# An antibody Fv against a bacterial DUF2917 protein

The surface covered by this antibody is formed largely by helices and their neighbouring loops. It mixes hydrophobic side chains with histidines, small polar residues and several acids. The target is a bacterial DUF2917 domain-containing protein, or possibly one domain of it.

Target sequence: MDLRLLAEGPSFRLVAASVHGILWLQTHFESEHWELLAEGHVIVSRSDAETLMFDASEAGLNVSPLPSLSPTQHA

Starting design: VH: QVQLVQSGAEVKKPGASVKVSCKASGYTFTGYYMQWVRQAPGQGLEWMGEINPKYDITEYTENFKDRVTMTRDTSTSTVYMELSSLRSEDTAVYYCARRFGLLFIWAGMDVWGQGTLVTVSS VL: DIQMTQSPSSLSASVGDRVTITCGASENIIRFLNWYQQKPGKAPKLLIYGASNLADGVPSRFSGSGSGTDFTLTISSLQPEDFATYYCQNAWSSSWTFGQGTKVEIK

The two are predicted to dock like this:
Amino acid sequence: MDLRLLAEGPSFRLVAASVHGILWLQTHFESEHWELLAEGHVIVSRSDAETLMFDASEAGLNVSPLPSLSPTQHA
Amino acid sequence: QVQLVQSGAEVKKPGASVKVSCKASGYTFTGYYMQWVRQAPGQGLEWMGEINPKYDITEYTENFKDRVTMTRDTSTSTVYMELSSLRSEDTAVYYCARRFGLLFIWAGMDVWGQGTLVTVSS
Amino acid sequence: DIQMTQSPSSLSASVGDRVTITCGASENIIRFLNWYQQKPGKAPKLLIYGASNLADGVPSRFSGSGSGTDFTLTISSLQPEDFATYYCQNAWSSSWTFGQGTKVEIK
């Protein structure tokens, strides 16, 4: 498991779960955001979460399924 | 040259639907989200929602989620916004705008369509 | 939703003046704040992204500052073409809400 997206109210909290996950995120995001990511303070919308999952999977990362939050999970 | 060209002005009756198109050119269509923003006459800007055309992923604001549908056609590089159950307060200029950036990268609407006036009157 | 409140609602200034517009967010949005310029009958134009980064083609007299909940757009020397309405926009967590706008009029 390289990346996880955890339920956080109506949104998702992004967590790197491996060195491979950390390295992939570092190549895709500005260094200004790395402290927030390391502290678990990065919150993303459903659309951004799904985009991250697809992009990470295309890059060969192992990503957990999005947890169920609301009816929008089925849309 | 990066460009978004929207369909022409529309006049509708209350209860009808409208479908506005936004054709993209000059960039990789599937590489960017497309957002929709409206502006009622003399009023500010109101974000309606967005579509990721690569994966056909949509997100709508609470105010519009029951009435708006965004779709895309990757073969024509076109996004569509359909708003149903129109009311007089839906009279506005509707803009499509390209979103650069993912959540962790600075993001904004760097390219805008020319706007489409939708008038809802009885 | 994150609410964005601009101040002032409108202002009048002379060519060459330093103009300052403020934007307050109802929650901490870090530096995920954009500024747009809109002239009558035209689509908005991105000026500033990430609180302080100048968008391509924007004159250097425009600058942005702030973080957390308090943000400022500054025009260091107002020009006749700067007559417009300015909007701040939250860009945190895809909540994309706009401020109500600040109309800048040239005397």

Residues are numbered sequentially along each chain, without an antibody numbering scheme. All structures and binding changes are computed predictions, unconfirmed by measurement. Each variant is built on the best design so far and compared with it, and its mutations are carried forward only if it ranks better.

## Heavy-chain Ile57Phe + Glu59Thr + Leu103Arg, light-chain Ser93Ala

In heavy-chain CDR-H2, Ile57 rests against target Ser47, Glu50 and Phe54, and Glu59 hydrogen-bonds to target Ser47. In CDR-H3, Leu103 contacts target Val44. Light-chain Ser93 only grazes the surface.

The variant is predicted to bind worse, and it cannot be placed reliably on the target. Shortening heavy-chain Glu59 or putting a charge beside a valine could each cost something, but the effects cannot be separated.

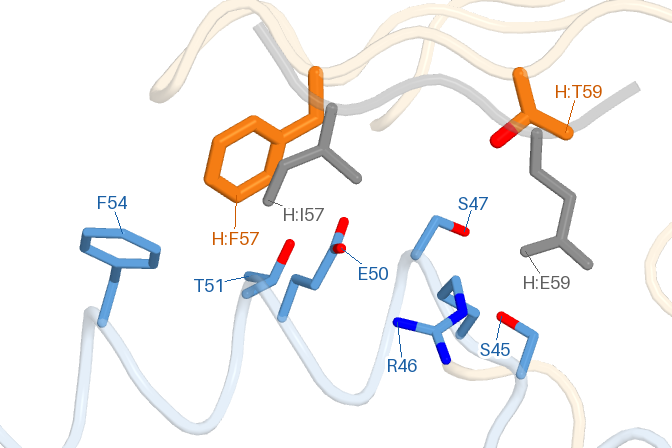
Heavy-chain Ile57Phe + Glu59Thr near target Ser47, Glu50 and Phe54, with old side chains gray, new ones orange and target residues blue. Throughout, dashed lines are the polar contacts of just the one model drawn; the description keeps to bonds found in a majority of the models.

## Heavy-chain Ile105Phe

Ile105, in CDR-H3, lies against target Phe29.

The mutation is predicted to be harmless but no improvement, so isoleucine stays. The new ring reaches target His28 as well as Phe29, and heavy-chain Trp106 gains a hydrogen bond to target His33. There seems to be room for a larger hydrophobic residue, though the added contacts bring no reward.

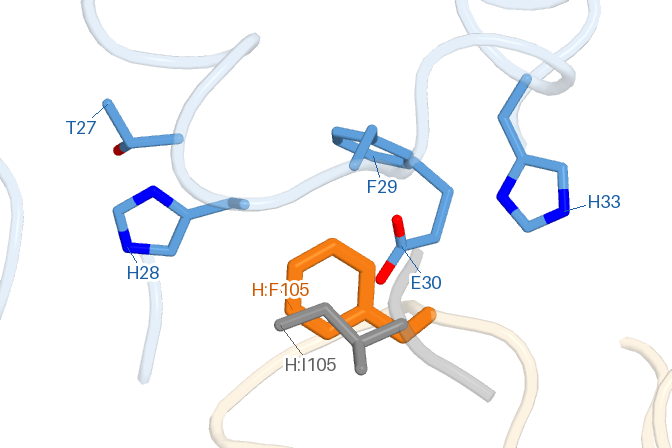
Heavy-chain Ile105Phe beside target His28, Phe29 and His33.

## Heavy-chain Ile57Thr + Leu103Trp, light-chain Ser93Arg

Heavy-chain Ile57 covers target Ser47, Glu50 and Phe54, while Leu103 meets only target Val44. Light-chain Ser93, in CDR-L3, brushes target Ser11 and Ser45.

This combination is predicted to bind better and becomes the best design so far. Heavy-chain Trp103 nestles among target Trp24, Leu25, His28, Phe29, Asp48, Thr51 and Leu52. Its side chain hydrogen-bonds to target Asp55, and its backbone to Asp48. An indole suits such a site, offering a broad nonpolar face and an NH donor. Heavy-chain Thr57 and light-chain Arg93 make little contact, so tryptophan is the likeliest contributor, although this variant does not isolate it.

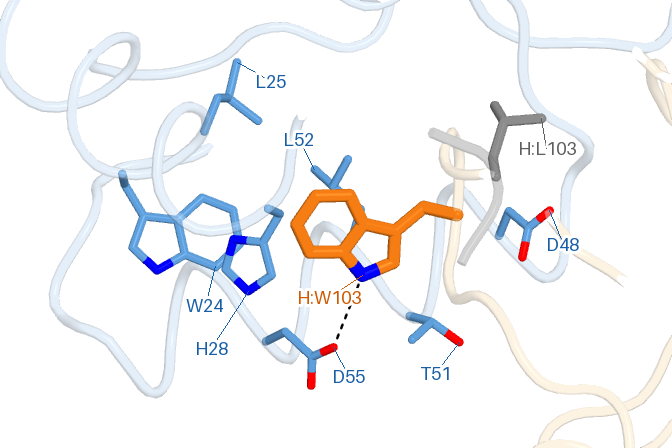
Heavy-chain Leu103Trp among target Trp24, Leu25, His28, Leu52 and Asp55.

## Heavy-chain Trp103Ser + Ile105Leu + Trp106Tyr

All three positions are in CDR-H3. Trp103 occupies the site by target Trp24 and Leu52, Ile105 now touches target His33, and Trp106 lies against target Glu32 and His33.

The variant ranks far worse, and no dependable binding geometry emerges. Replacing the large indole with serine is the most drastic change, but the two milder mutations may contribute.

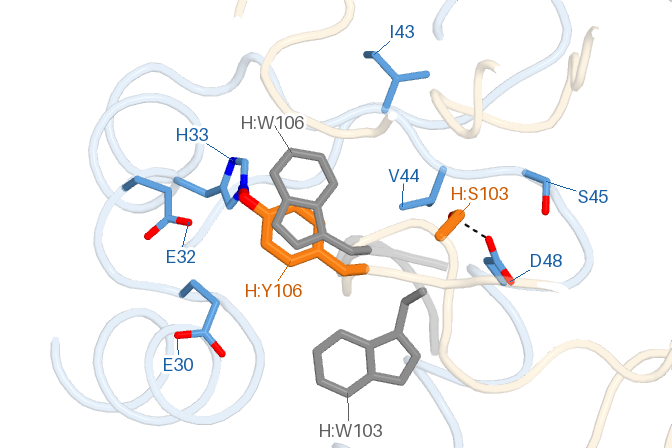
Heavy-chain Trp103Ser + Trp106Tyr with target Glu32, His33, Val44 and Asp48.

## Heavy-chain Thr57Ile

Thr57 makes only glancing contact with target Glu50 and Phe54.

Returning to isoleucine is predicted to be helpful, and it is carried forward. Contact with target Ser47, Glu50 and Phe54 is restored. Both side chains are beta-branched, but isoleucine is longer and wholly nonpolar, which probably lets it cover the phenyl ring. The earlier gain therefore seems to have come despite the threonine.

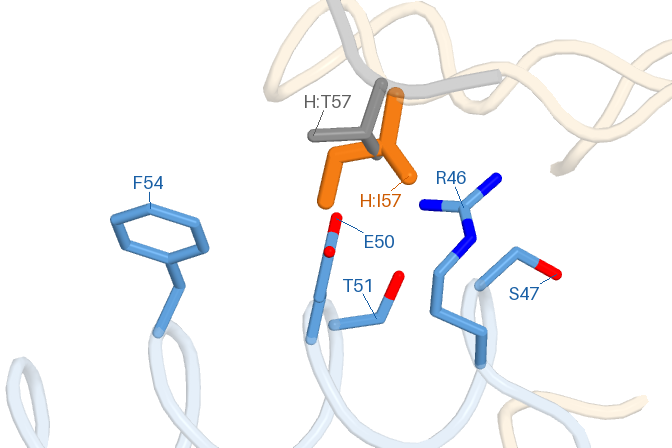
Heavy-chain Thr57Ile facing target Ser47, Glu50 and Phe54.

## Heavy-chain Tyr55Arg + Glu59Trp + Trp106Lys, light-chain Ser94Thr

Heavy-chain Tyr55 lies along target Thr51 and Phe54 and hydrogen-bonds to target Asp55 and Glu58. Heavy-chain Glu59 bonds to target Ser45 and Ser47, and Trp106 engages target Glu30 and Glu32. Light-chain Ser94 skims target Ser45.

By the score this variant is greatly inferior, and its position on the target is uncertain. Positive charges near acids look attractive, but here they replace aromatic surfaces, while tryptophan cannot accept hydrogen bonds as glutamate does. Any of these losses could matter.

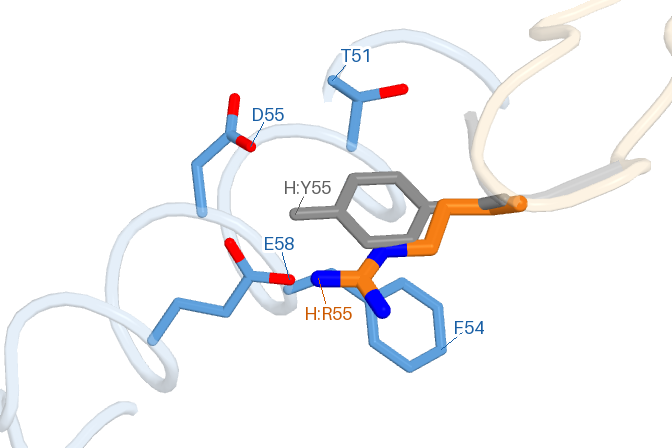
Heavy-chain Tyr55Arg, overlaid on the earlier design's pose, near target Phe54, Asp55 and Glu58.

## Heavy-chain Trp103Ser

Trp103 contacts target Trp24, Leu25, His28, Thr51 and Leu52, with hydrogen bonds to Asp48 and Asp55.

The mutation is predicted to be harmful. Serine merely brushes target His28, Phe29 and His33, and the neighbouring heavy-chain Phe104 and Ile105 change their contacts. This single change supports a role for the indole itself, probably in filling the site and steadying the loop.

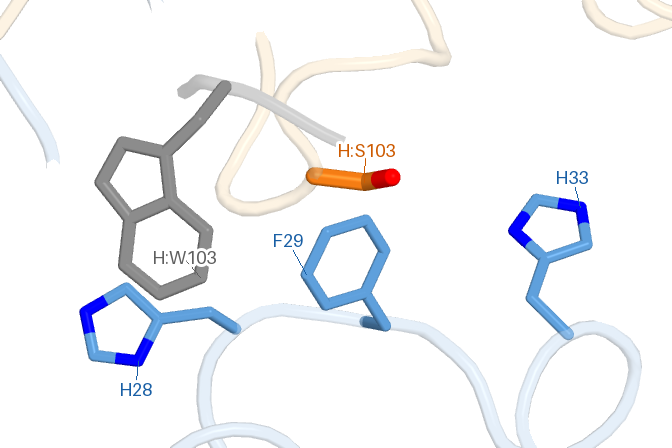
Heavy-chain Trp103Ser near target His28, Phe29 and His33, with the old binder overlaid on the new pose.

## Heavy-chain Trp103Ser + Trp106Tyr, light-chain Arg31Lys + Arg93Gly

Heavy-chain Trp103 fills its hydrophobic site, and Trp106 engages target Glu30 and Glu32. Light-chain Arg31, in CDR-L1, forms a salt bridge with target Glu32, while Arg93 now leans on target Ile43.

The variant is predicted to bind much worse. Heavy-chain Tyr106 touches target His33, but Ser103 and light-chain Gly93 make scant contact. Light-chain Lys31 keeps the charge yet loses the salt bridge. The drop exceeds that for Trp103Ser alone, suggesting that the other mutations together add a cost.

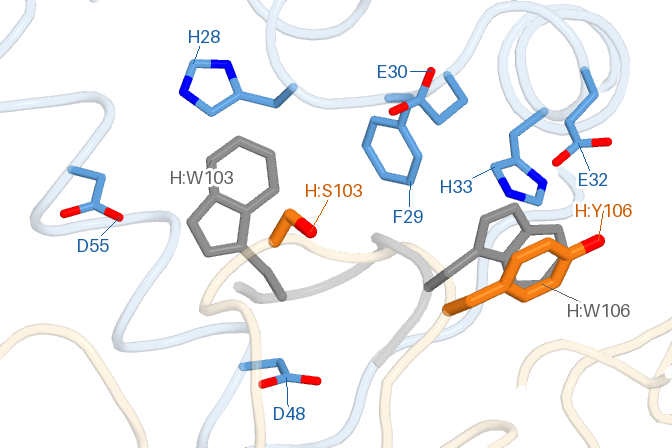
Heavy-chain Trp103Ser + Trp106Tyr with target His28, Glu32, His33 and Asp55.

## Heavy-chain Lys54Arg + Phe104Ala, light-chain Trp92Tyr + Ser94Gly

Heavy-chain Lys54 forms salt bridges with target Asp55 and Glu58, and Phe104 contacts target Phe29, His33, Leu36, Val42 and Val44. Light-chain Trp92 rests on target Ile43, and Ser94 is marginal.

The variant ranks better, and all four mutations are kept. Heavy-chain Arg54 pairs with target Glu58, while Ala104 retains only target Phe29. Light-chain Tyr92 hydrogen-bonds to the backbone of target His41, and Gly94 remains marginal. Heavy-chain Tyr33 gains contacts with target Ser47 and Asp48, and light-chain Ile30 with target His41. Removing bulk may let the Fv settle more closely, but no single mutation can take the credit.

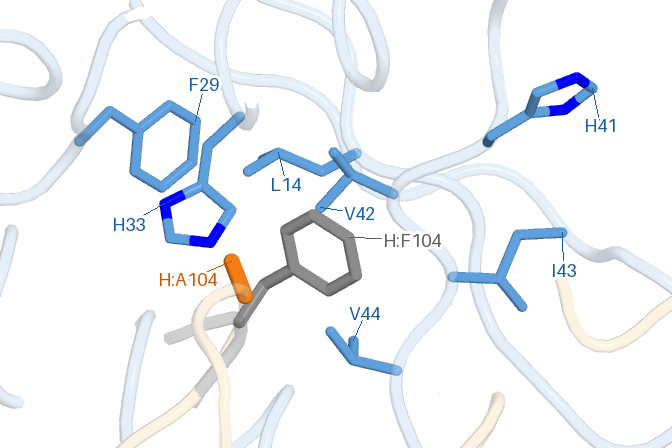
Heavy-chain Phe104Ala with target Phe29, His33, Val42 and Val44.

## Heavy-chain Trp103Ser, light-chain Ile30Tyr + Phe32Tyr

Heavy-chain Trp103 sits in the site by target Trp24. Light-chain Ile30 and Phe32 both contact target Leu36, and Ile30 also reaches target His41.

The set is predicted to be very harmful. Heavy-chain Ser103 hydrogen-bonds to target Asp48. Light-chain Tyr30 keeps only target Leu36, while Tyr32 moves to target His33 and bonds to it. The new polar contacts apparently cannot repay the lost hydrophobic burial.

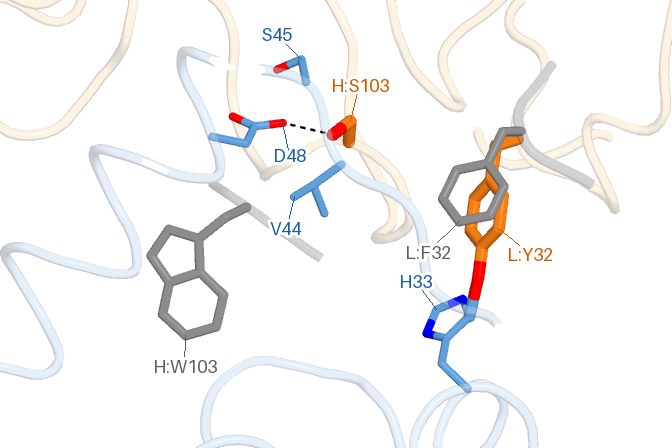
Heavy-chain Trp103Ser and light-chain Phe32Tyr near target His33 and Asp48, with the old binder overlaid on the new pose.

## Heavy-chain Tyr55Trp + Ile57His + Ile105Gln, light-chain Arg93Thr

Heavy-chain Tyr55 and Ile57 share target Phe54, and Tyr55 also bonds to target Asp55 and Glu58. Heavy-chain Ile105 contacts target Phe29 and His33. Light-chain Arg93 touches target Ile43 and bonds through its backbone to target Ser11.

The result ranks far worse, with no trustworthy model of the complex. Two nonpolar contacts become polar and the tyrosine hydroxyl disappears, all plausible costs that remain entangled.

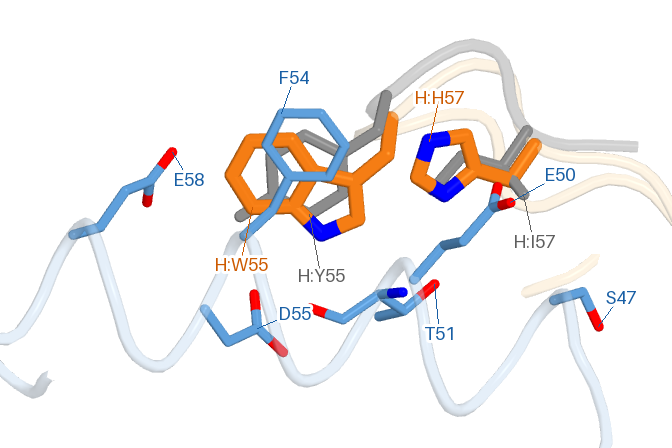
Heavy-chain Tyr55Trp + Ile57His, overlaid on the earlier design's pose, near target Glu50, Phe54, Asp55 and Glu58.

## Heavy-chain Asn52Ser + Arg54Glu + Glu59Tyr, light-chain Phe32Tyr

Heavy-chain Asn52 hydrogen-bonds to target Thr51, Arg54 pairs with target Glu58, and Glu59 bonds to target Ser45, Arg46 and Ser47. Light-chain Phe32 contacts target Leu36.

Binding is predicted to be much worse, and the model settles on no reliable arrangement. The charge reversal would place an acid opposite target Glu58, while the other heavy-chain mutations probably disrupt hydrogen bonds.

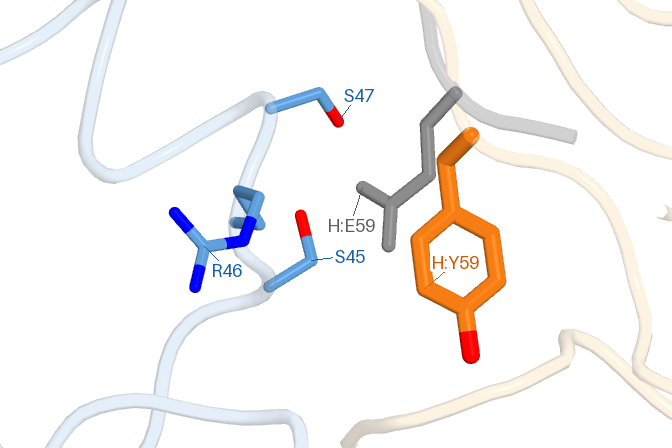
Heavy-chain Glu59Tyr beside target Ser45, Arg46 and Ser47.

## Heavy-chain Glu50Ser, light-chain Ile30Leu + Arg31Asp + Tyr92Leu

Heavy-chain Glu50 hydrogen-bonds to target Ser47 but sits near the like charge of target Asp48. Light-chain Ile30 contacts target Leu36 and His41, Arg31 pairs with target Glu32, and Tyr92 bonds to the target His41 backbone.

This variant is far inferior by the score. Heavy-chain Ser50 and light-chain Leu92 make no lasting contact, and light-chain Leu30 hardly reaches target Leu36. Light-chain Asp31 trades the salt bridge for a hydrogen bond to target His33. Any relief from repulsion seems outweighed by these losses.

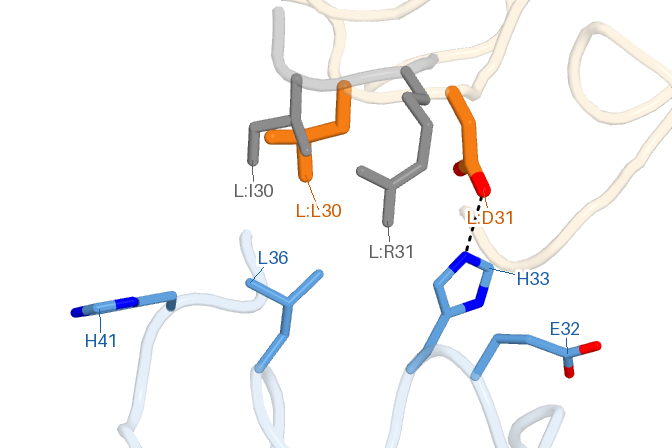
Light-chain Ile30Leu + Arg31Asp with target Glu32, His33, Leu36 and His41.

## Heavy-chain Trp103Ser, light-chain Ile30Tyr + Arg31Lys

Heavy-chain Trp103 spans the site from target Trp24 to Asp55. Light-chain Ile30 contacts target Leu36 and His41, and Arg31 pairs with target Glu32.

The combination ranks much worse. Heavy-chain Ser103 bonds to target Ser45 and Asp48, leaving the hydrophobic site. Light-chain Tyr30 keeps only target His41, and Lys31 again makes no stable contact. Arginine's reach may matter, but both lysine variants also lack the tryptophan.

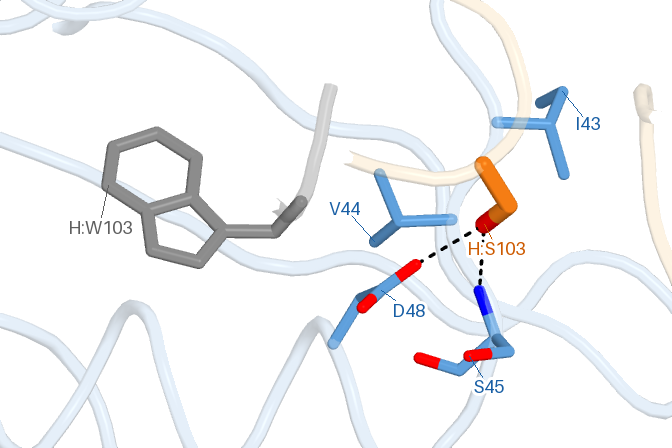
Heavy-chain Trp103Ser near target Ser45 and Asp48, with the old binder overlaid on the new pose.

## Heavy-chain Trp103Ser

Trp103, now next to heavy-chain Ala104, contacts target Trp24, Leu25, His28, Phe29 and Leu52 and bonds to target Asp55.

In this background the mutation is predicted to be severely harmful, and the Fv cannot be docked with confidence. The penalty is larger than before. Perhaps heavy-chain Phe104 supplied a fallback hydrophobic contact, although the backgrounds differ at other positions too.

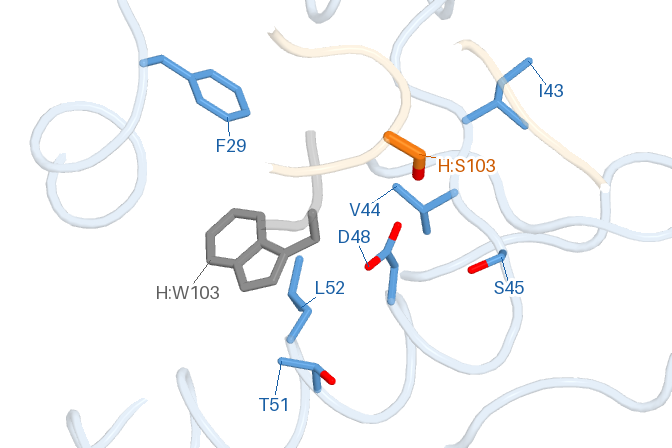
Heavy-chain Trp103Ser, overlaid on the earlier design's pose, near target Phe29, Asp48, Thr51 and Leu52.

## Heavy-chain Glu50Phe + Asn52Val, light-chain Ile30Glu

Heavy-chain Glu50 and Asn52 hydrogen-bond to target Ser47 and Thr51 respectively. Light-chain Ile30 lies against target Leu36 and His41.

The variant is predicted to bind far worse. Heavy-chain Phe50 touches target Ser47, Val52 only grazes target Thr51, and Tyr33 loses its bonds to the target backbone. Light-chain Glu30 scarcely meets target Leu36. The chemistry looks mismatched in both places, with nonpolar groups facing hydroxyls and a charge facing leucine.

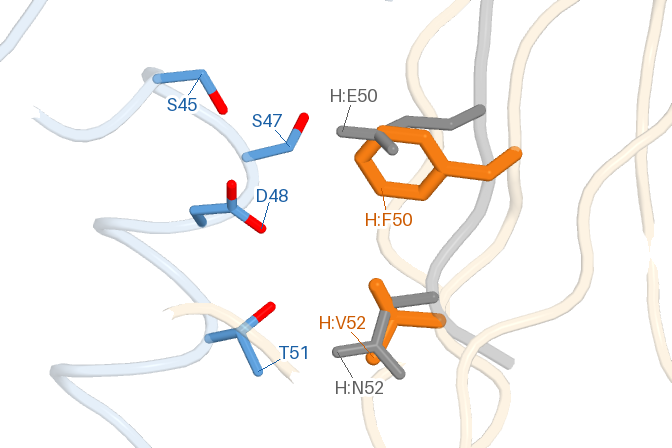
Heavy-chain Glu50Phe + Asn52Val with target Ser47, Asp48 and Thr51.

## Heavy-chain Ala104Asp

Ala104 touches target Phe29.

Aspartate ranks worse. It keeps that contact, but the salt bridge between light-chain Arg31 and target Glu32 is lost. A carboxylate is probably costly to bury in a nonpolar spot that has accommodated both phenylalanine and alanine.

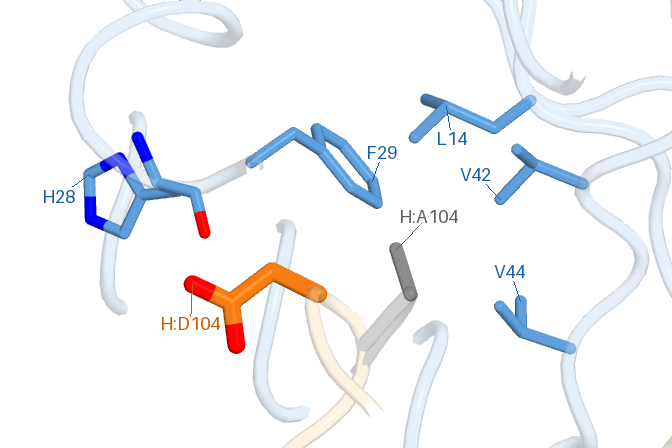
Heavy-chain Ala104Asp near target Leu14, Phe29, Val42 and Val44.

## Heavy-chain Ile105His

Ile105 rests against target Phe29 and His33.

Histidine is inferior by the score. It hydrogen-bonds to the backbone of target His28 but gives up both original contacts, and light-chain Ile30 and Arg31 lose target His41 and Glu32 respectively. Since phenylalanine was tolerated in the starting design, polarity is a likelier problem than size.

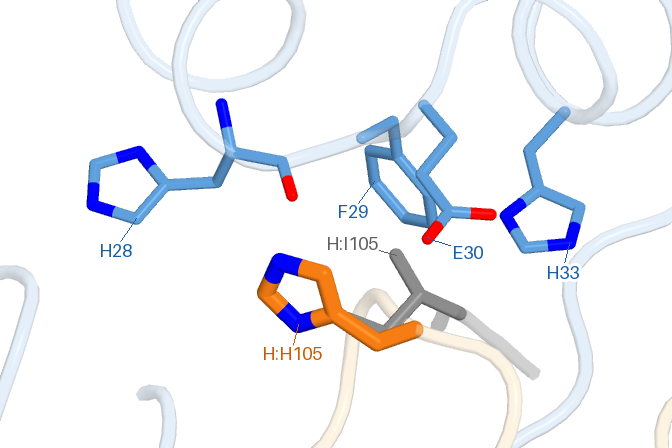
Heavy-chain Ile105His beside target His28, Phe29 and His33.

## The resulting design

The best design overall carries heavy-chain Lys54Arg + Leu103Trp + Phe104Ala and light-chain Trp92Tyr + Ser93Arg + Ser94Gly. It is predicted to bind far better than the starting design, with moderate confidence in the modelled interface.

Final sequence: VH: QVQLVQSGAEVKKPGASVKVSCKASGYTFTGYYMQWVRQAPGQGLEWMGEINPRYDITEYTENFKDRVTMTRDTSTSTVYMELSSLRSEDTAVYYCARRFGLWAIWAGMDVWGQGTLVTVSS VL: DIQMTQSPSSLSASVGDRVTITCGASENIIRFLNWYQQKPGKAPKLLIYGASNLADGVPSRFSGSGSGTDFTLTISSLQPEDFATYYCQNAYRGSWTFGQGTKVEIK

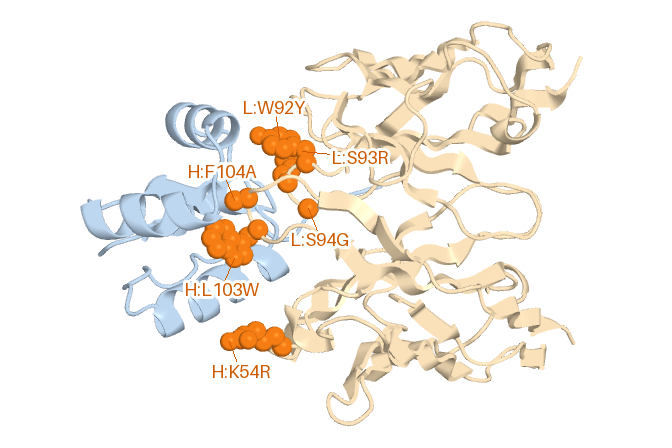
The whole final complex, with the target pale blue, the binder pale orange and side chains that differ from the start as orange spheres.

## What this target wants from a binder

The predictions favor, above all, a large aromatic residue at heavy-chain position 103, where tryptophan fills the site lined by target Trp24, Leu25, His28, Phe29 and Leu52 and bonds to Asp55. Single mutations also favor nonpolar residues at heavy-chain 57, against target Phe54, and at 104 and 105, against target Phe29. Isoleucine serves at 57 and 105, and alanine suffices at 104.

The remaining preferences rest on modelled contacts and combined mutations, so they are less certain. Heavy-chain Tyr33, Glu50, Asn52 and Glu59 supply hydrogen bonds along target Ser45 to Thr51, and heavy-chain Tyr55 offers both a ring and a hydroxyl. Arginines at heavy-chain 54 and 99 and light-chain 31 meet target Glu58, Asp48 and Glu32 respectively. Light-chain Ile30 and Phe32 cover target Leu36.

The predictions disfavor shrinking the central tryptophan, placing polar or acidic groups on the hydrophobic patches, reversing the salt-bridge charges, and replacing the CDR-H2 hydrogen-bonding residues with bulky rings.